The target is the anaerobic ribonucleoside-triphosphate reductase-activating protein from Straboviridae, or possibly one domain of it.

Target sequence: MNFDRIYNMDVVNGKGIRVVLFVTGCNHKCDGCYNKSTWNPRNGKPYTEETENELIRLLSNPHVDGLTLTGGDPFYRTNHPVLLKLLQRVRNELPGKNVWVWTGYTLEALQSDTERCKLLPFIDVLIDGKYEKIYRLRNRFAVRTISD

Starting minibinder: PSEEEKKKAKNKVLDGIIDELKGILSTVEDIEDNSPPSPELDMIIYTLKKIILALVMETMKLMQ

The predicted pose of the binder on its target:
Amino acid sequence: MNFDRIYNMDVVNGKGIRVVLFVTGCNHKCDGCYNKSTWNPRNGKPYTEETENELIRLLSNPHVDGLTLTGGDPFYRTNHPVLLKLLQRVRNELPGKNVWVWTGYTLEALQSDTERCKLLPFIDVLIDGKYEKIYRLRNRFAVRTISD
Amino acid sequence: PSEEEKKKAKNKVLDGIIDELKGILSTVEDIEDNSPPSPELDMIIYTLKKIILALVMETMKLMQ
């Protein structure tokens, strides 16, 4: 897996104060996507054990509310297995931190995918597909936010 | 009589203020979730986040 950037103490990519991981790699090819540079999975920097340790360290700050996964697509084929390991580690080491994920997949498609569905139990808020529906997964309520 | 004790006392005050502002932020975010789009609420939320961030950065300086 490669990533474009990590933002520490981000205030615009979810509720509260976030650590944000921008991954690379996406197959959705949506018109008007402003992050086209993140579509190529070869772009960015290699995600390593050191990268993961840094994310955990940043998330350990008591004023950071959680982790946001965005950029290309966290559910892209080279991304989701690595991110599953990260999310398991966050749950085990930092259980008070919430997880927000932006994806081009719909929730229904993810639920039906035998590998990608494994991430869903670790996600608190999912913003899915082209419809930008918001789901609150870990609190056992699916809340759809459709623009007024 | 130490600089260390002064830094710890300042950090406790800052942490208390941060906690109170985070409570206010959470309340305003909940209001926005249950309201029609409001540029005024968006600006309030963004401003609160920036104030909280500035205070958090101040605590990090005192830990050096």
């Amino acid at each position: 897996m490669n990533f474009d950037r990590i933002y520490n103490m981000d205030v615009v990519n979810g509720k509260g104060i976030r650590v944000v991981l921008f991954v690379t790699g996406c197959n959705h090819k949506c018109d008007g996507c402003y992050n086209k540079s993140t579509w190529n999975p070869r772009n960015g920097k290699p995600y390593t054990e050191e990268t993961e340790n840094e994310l955990i360290r940043l998330l350990s700050n008591p004023h950071v509310d959680g982790l946001t996964l965005t950029g290309g697509d966290p559910f892209y084929r080279t991304n989701h297995p690595v991110l599953l390991k990260l999310l398991q580690r966050v749950r085990n080491e930092l259980p008070g931190k919430n997880v927000w994920v932006w994806t081009g997949y719909t929730l229904e498609a993810l639920q039906s995918d035998t590998e990608r569905c494994k991430l869903l139990p670790f996600i608190d808020v999912l913003i899915d597909g082209k419809y930008e529906k918001i789901y609150r997964l870990r609190n056992r309520f699916a809340v759809r936010t459709i623009s007024d | 009589p130490s600089e260390e004790e002064k830094k710890k006392a300042k950090n406790k005050v800052l942490d208390g203020i941060i906690d109170e502002l985070k409570g206010i932020l959470s309340t305003v975010e909940d209001i926005e979730d249950n309201s029609p789009p409001s540029p005024e609420l968006d600006m309030i939320i963004y401003t609160l986040k920036k104030i909280i961030l500035a205070l958090v950065m101040e605590t990090m300086k005192l830990m050096q």

Every structure and binding effect described here was predicted by computation, and none was measured.

The first mutant changed the binder with L25→A and E29→A in helix 1 and V56→Y in helix 2. The predicted call: worse. Neither it nor the starting design settled into a reliable position on the target, so contacts could not explain the drop. The start remained the working design.

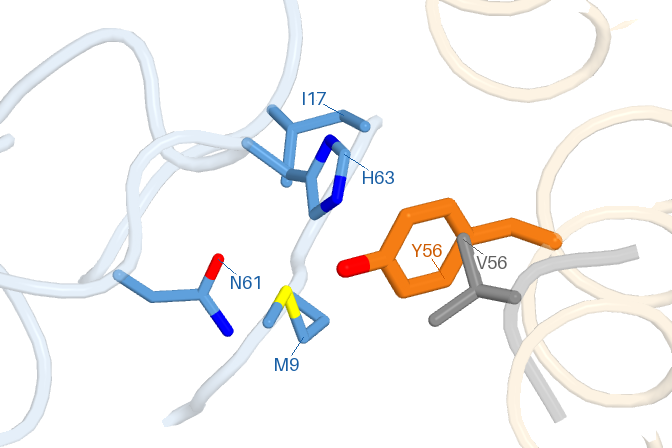
V56→Y near target M9, I17, N61 and H63, with the old binder overlaid on the new pose, the old side chain gray, the new one orange and target residues blue. Dashes in these pictures mark polar contacts in a single prediction; the discussion ignores those that don't recur across predictions.

With K22→I, Y46→I and L53→E, predicted engagement with the target faded. The changes removed a positive charge from helix 1 and put a negative one on helix 2, but there was still no trustworthy pose to interpret, and they were dropped.

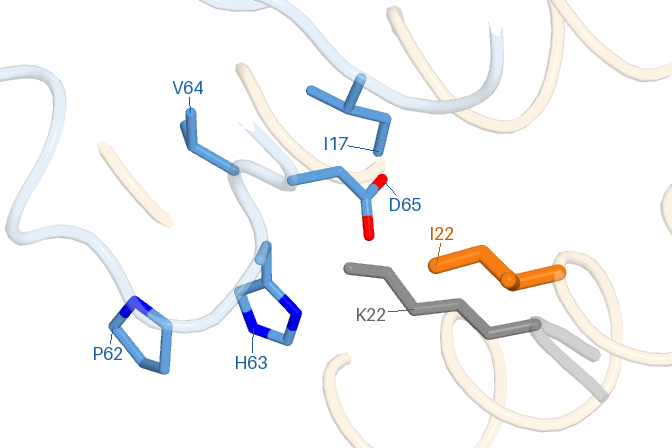
K22→I beside target I17, H63 and D65.

K8→E, T27→I and M63→Q left modelled binding about the same. The binder's placement stayed uncertain, and none of the three was kept.

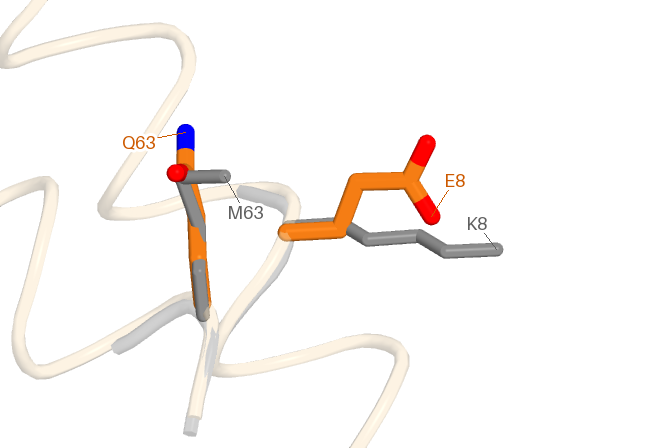
K8→E and M63→Q, with the old binder overlaid on the new pose and no target residue close enough to draw.

For K22→R and I52→W, the predicted effect was unfavorable. Arginine preserved the charge and tryptophan added bulk, but without a dependable pose neither could be blamed. The starting sequence stayed.

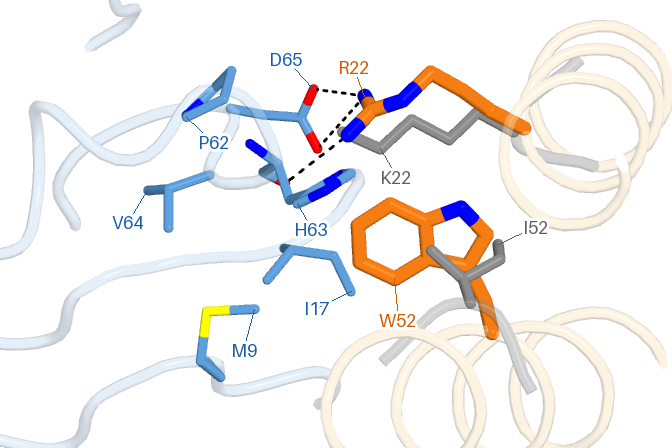
K22→R and I52→W with target M9, I17, H63 and D65.

Next came S35→T, in the loop between the helices, and I44→T, in helix 2. Predicted binding improved greatly, and this became the working design. The binder now had a well-defined pose, yet neither threonine made a consistent contact with the target. They may have acted indirectly, through the shape of the loop or the fit between the helices, though which mattered more is unknown.

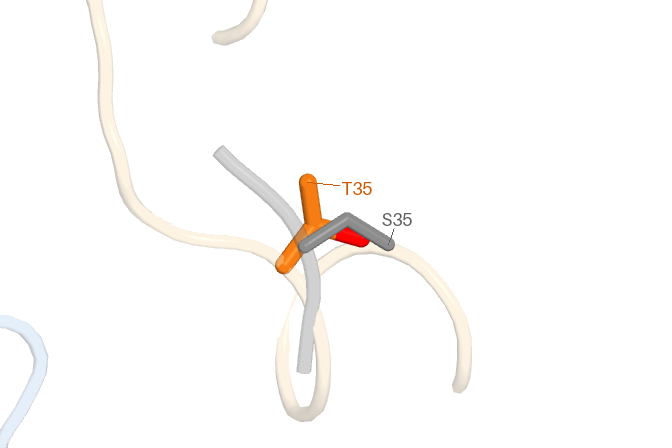
S35→T, with no target residue close enough to draw.

Computationally, the binder carrying I18→S, Y46→V and V56→F bound far less well than the working design. In helix 1, I18 had rested against target H63, and the small, polar serine gave that up. In helix 2, V46 still met target V12, while F56 reached beyond target I17 to M9 and H63.

Elsewhere, binder L25 gained contact with target V11, but binder D15 lost its hydrogen bond to target H63 and binder M60 came away from target M9. The larger ring may have disturbed its neighbors more than it helped. The mutant was discarded.

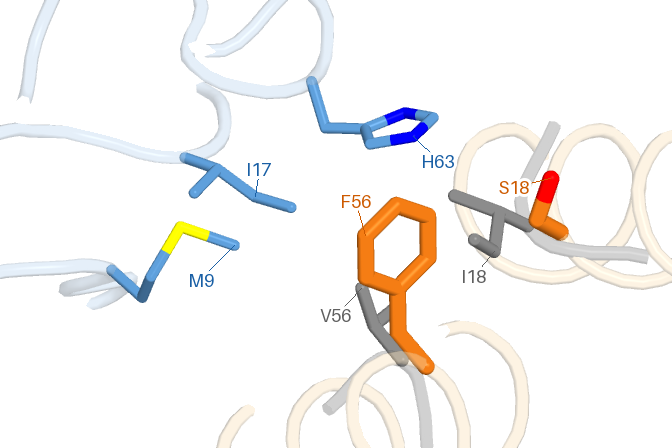
V56→F and I18→S around target M9, I17 and H63.

For K22→Y, K50→Y and L53→I, the predicted call was far worse, and the pose became unreliable. Binder K22 had been doing three jobs: lying against target I17, hydrogen bonding to the backbone of target H63 and forming a salt bridge with target D65. Lysine's long carbon chain and charged tip suit that combination, whereas tyrosine has no positive charge to offer. Binder K50 had only grazed target V11, and L53 had nestled against target M9 and V11. Losing K22 was a plausible cause, though not an isolated one, and nothing was kept.

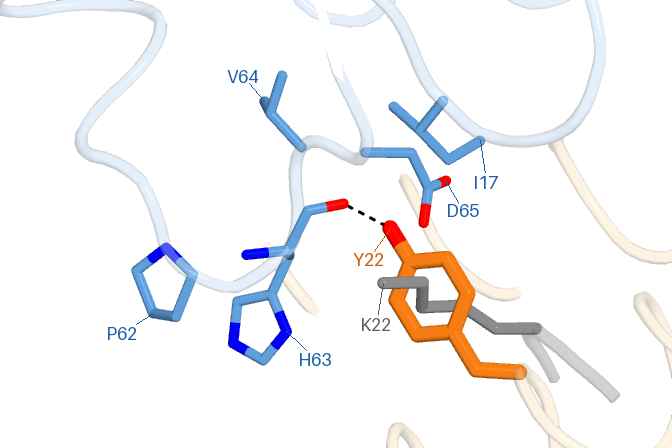
K22→Y near target I17, H63 and D65.

With D42→N, K50→Q and M63→Q, all in helix 2, predicted engagement strengthened. Binder M63 had only brushed target H63, but the glutamine's amide formed a hydrogen bond with it. Q50 lightly touched target V11 and V12, and position 42 had no lasting contact before or after. The new bond is an appealing explanation, although M63→Q had also been part of a neutral mutant before there was a defined pose. All three changes joined the working design.

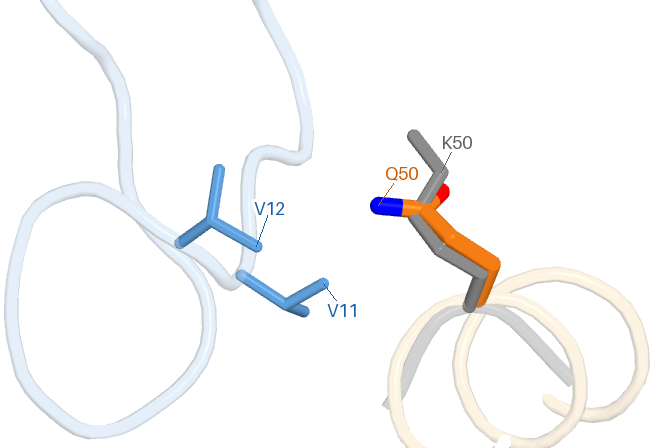
K50→Q next to target V11 and V12.

D30→V and L53→P made modelled binding much weaker, and were dropped. Valine lost the faint touch of binder D30 on target K15, while P53 kept target V11 but no longer reached M9. Binder Y46, V56 and M60 also let go of target V12, I17 and M9, respectively, and new contacts elsewhere did not compensate. Proline cannot donate a helix's backbone hydrogen bond, so it probably distorted helix 2.

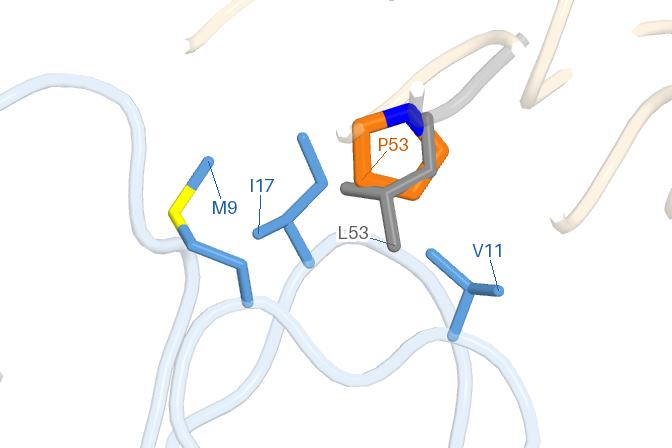
L53→P facing target M9, V11 and I17.

The computed effect of E32→D, P37→E and M60→I was unfavorable, so the working design stood. Binder positions 32 and 37 made no stable target contact in either form. M60 had spanned target M9 and H63, whereas isoleucine reached only H63, suggesting that methionine's length and flexibility were useful there.

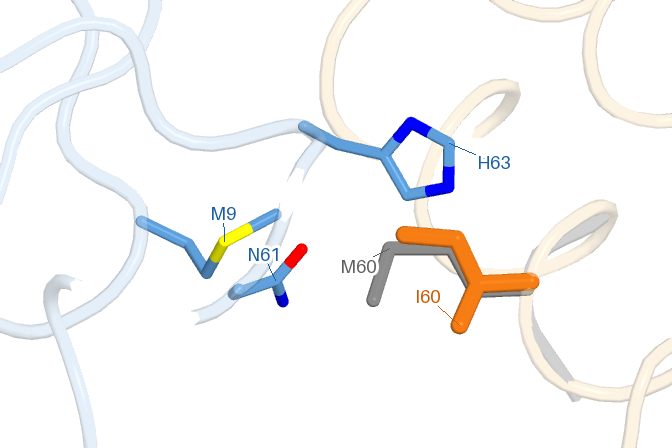
M60→I with target M9, N61 and H63.

Then came D33→E and L53→I, and predicted binding held about level. Glutamate preserved the salt bridge from binder position 33 to target K15. Isoleucine kept leucine's contacts with target M9 and V11 and added I17, although binder V56 lost I17 and binder Q63 lost its hydrogen bond. Both positions seemed to tolerate a close chemical relative, which made L53→I a less likely culprit in the earlier mutant with K22→Y. With no clear gain, neither change was adopted.

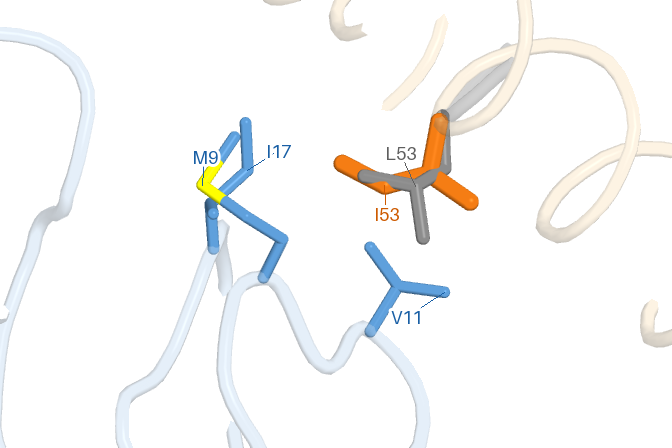
L53→I against target M9, V11 and I17.

In the predictions, the binder carrying E29→M, E32→L and Q50→K fared far worse and had no dependable pose. Binder E29 had lain along target K15 and accepted a hydrogen bond from the backbone of target G16, a role methionine fills poorly. E32 had no regular contact, and lysine at position 50 had been compatible with a good pose earlier. That made E29→M the leading suspect, and the set was discarded.

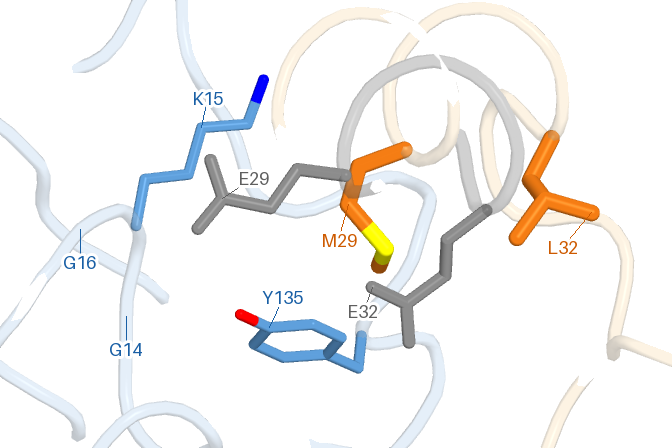
E29→M and E32→L overlaid on the earlier design's pose, near target G14, K15 and G16.

The computed call on L25→D, E32→T and D33→E was far worse, again without a reliable pose. Binder L25 had covered target V11 and G16, and aspartate would put a charge against that nonpolar spot. Since D33→E had already kept its salt bridge in another mutant and E32 had no steady partner, L25→D was the likeliest cause. None was carried forward.

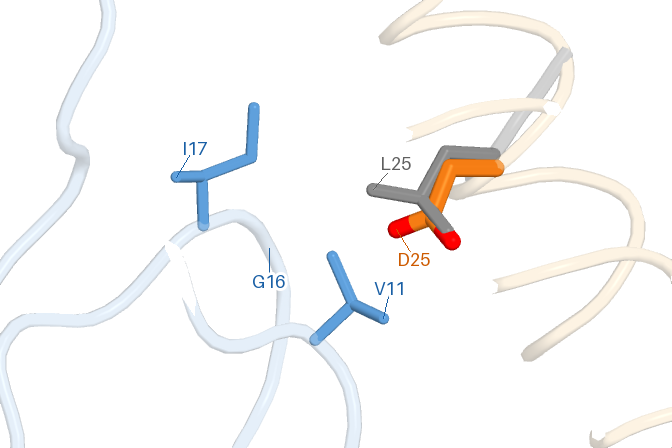
L25→D near target V11, G16 and I17.

With K22→I, D30→G and D33→A, predicted engagement fell sharply. Isoleucine still lay against target I17 and also met H63, but it could make neither lysine's backbone hydrogen bond nor its salt bridge to target D65. Positions 30 and 33 both lost touch with target K15, removing a second salt bridge, and binder Q63 lost its hydrogen bond. Nonpolar contact apparently could not replace these polar links, and glycine may also have loosened the helix. The working design stayed.

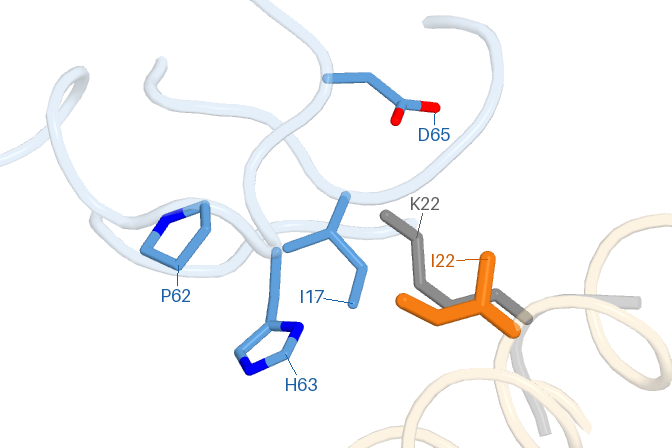
K22→I among target I17, P62, H63 and D65.

D15→E, I18→V and D33→H made computed binding much weaker, and were set aside. Binder position 15 lost its light touch on target H63, while V18 still rested against that histidine. The clearest loss was the salt bridge from binder D33 to target K15, which a mostly neutral histidine could not sustain. As with alanine, the result suggested that position 33 needed its negative charge, though neither change was tested alone.

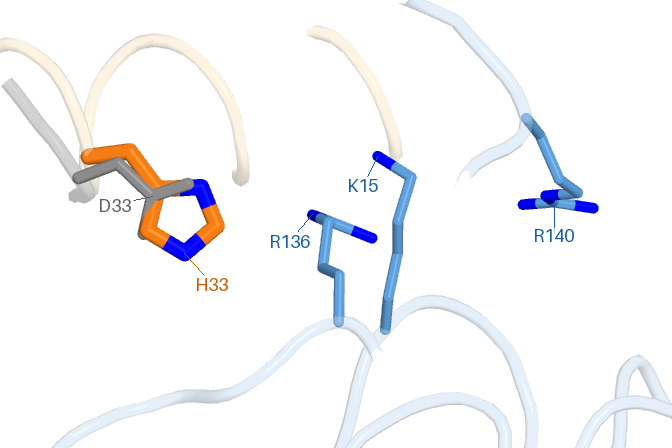
D33→H with target K15, R136 and R140.

For D15→H and M60→L, the predicted effect was strongly unfavorable, and the binder's placement became uncertain. Binder D15 had skimmed target H63, and M60 had bridged target M9 and H63. Branched leucine might have fallen short as isoleucine did, but the isoleucine mutant had kept its pose, so the contacts did not fully explain this result. Both changes were dropped.

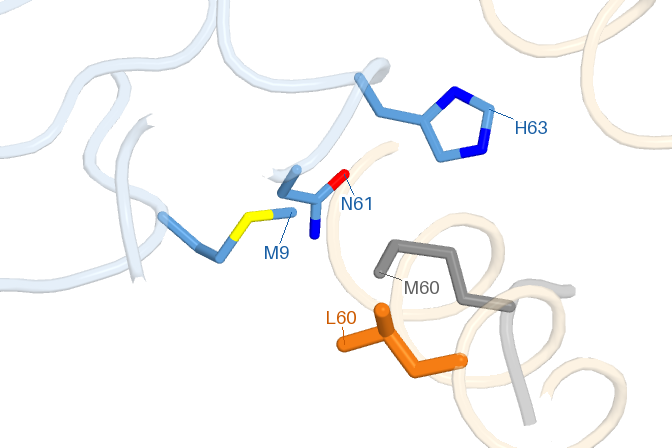
M60→L overlaid on the earlier design's pose, near target M9, N61 and H63.

With E32→G and Q50→D, predicted binding worsened, even though binder D30 gained a salt bridge to target K15. Position 32 still had no steady contact, and D50 grazed target V11 but no longer V12. Such small contact changes explained little. Glycine and aspartate both fit less comfortably mid-helix than the residues they replaced, which may have been the cost. Neither was kept.

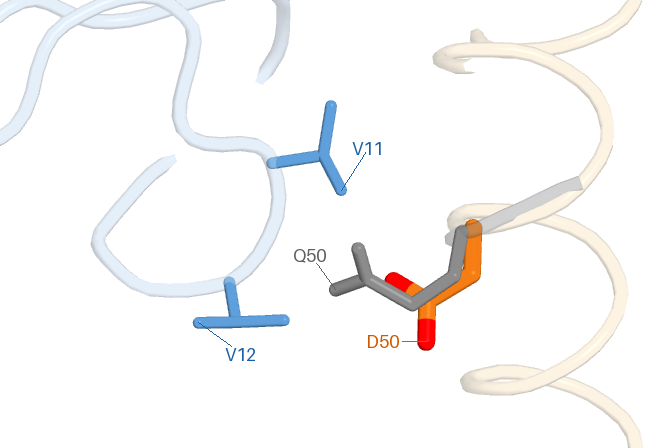
Q50→D beside target V11 and V12.

The best design overall carried S35→T, D42→N, I44→T, K50→Q and M63→Q. It had a confidently modelled interface and was predicted to bind far better than the start.

Final sequence: PSEEEKKKAKNKVLDGIIDELKGILSTVEDIEDNTPPSPELNMTIYTLKQIILALVMETMKLQQ

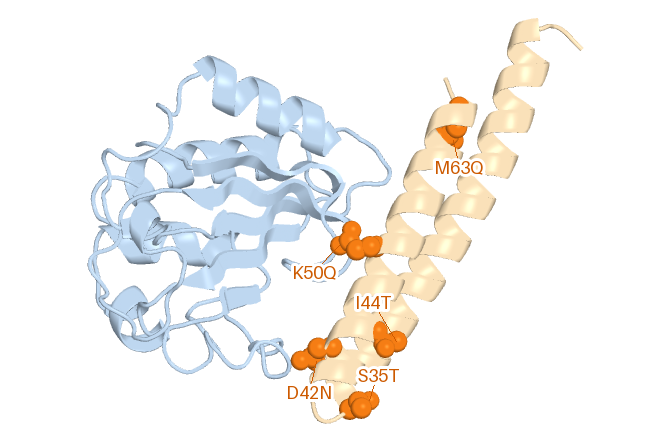
The final complex, with the target pale blue, the binder pale orange and side chains that differ from the start shown as orange spheres.

For this target, the predictions favor nonpolar cover over its strand residues M9 and I17 and its loop residues V11 and V12. The binder supplied that with L25, L53, V56, M57 and M60, along with the ring of Y46 and the carbon chain of K49. Position 53 appeared to accept leucine or isoleucine, while methionine looked best at 60. Target H63 was met by binder I18 and M60 and by a hydrogen bond from binder Q63.

Around that patch, the predictions favor specific polar partners on the binder: lysine at 22 for target D65 and the H63 backbone, glutamate at 29 for the target G16 backbone, and either acidic residue at 33 for target K15. The threonines at 35 and 44 are worth keeping as a pair, despite making no steady contact.

The predictions argue against removing those charges, placing an acid at binder position 25, crowding position 56, or putting proline or glycine within the helices. Because every mutant combined several changes, each of these preferences remains an inference.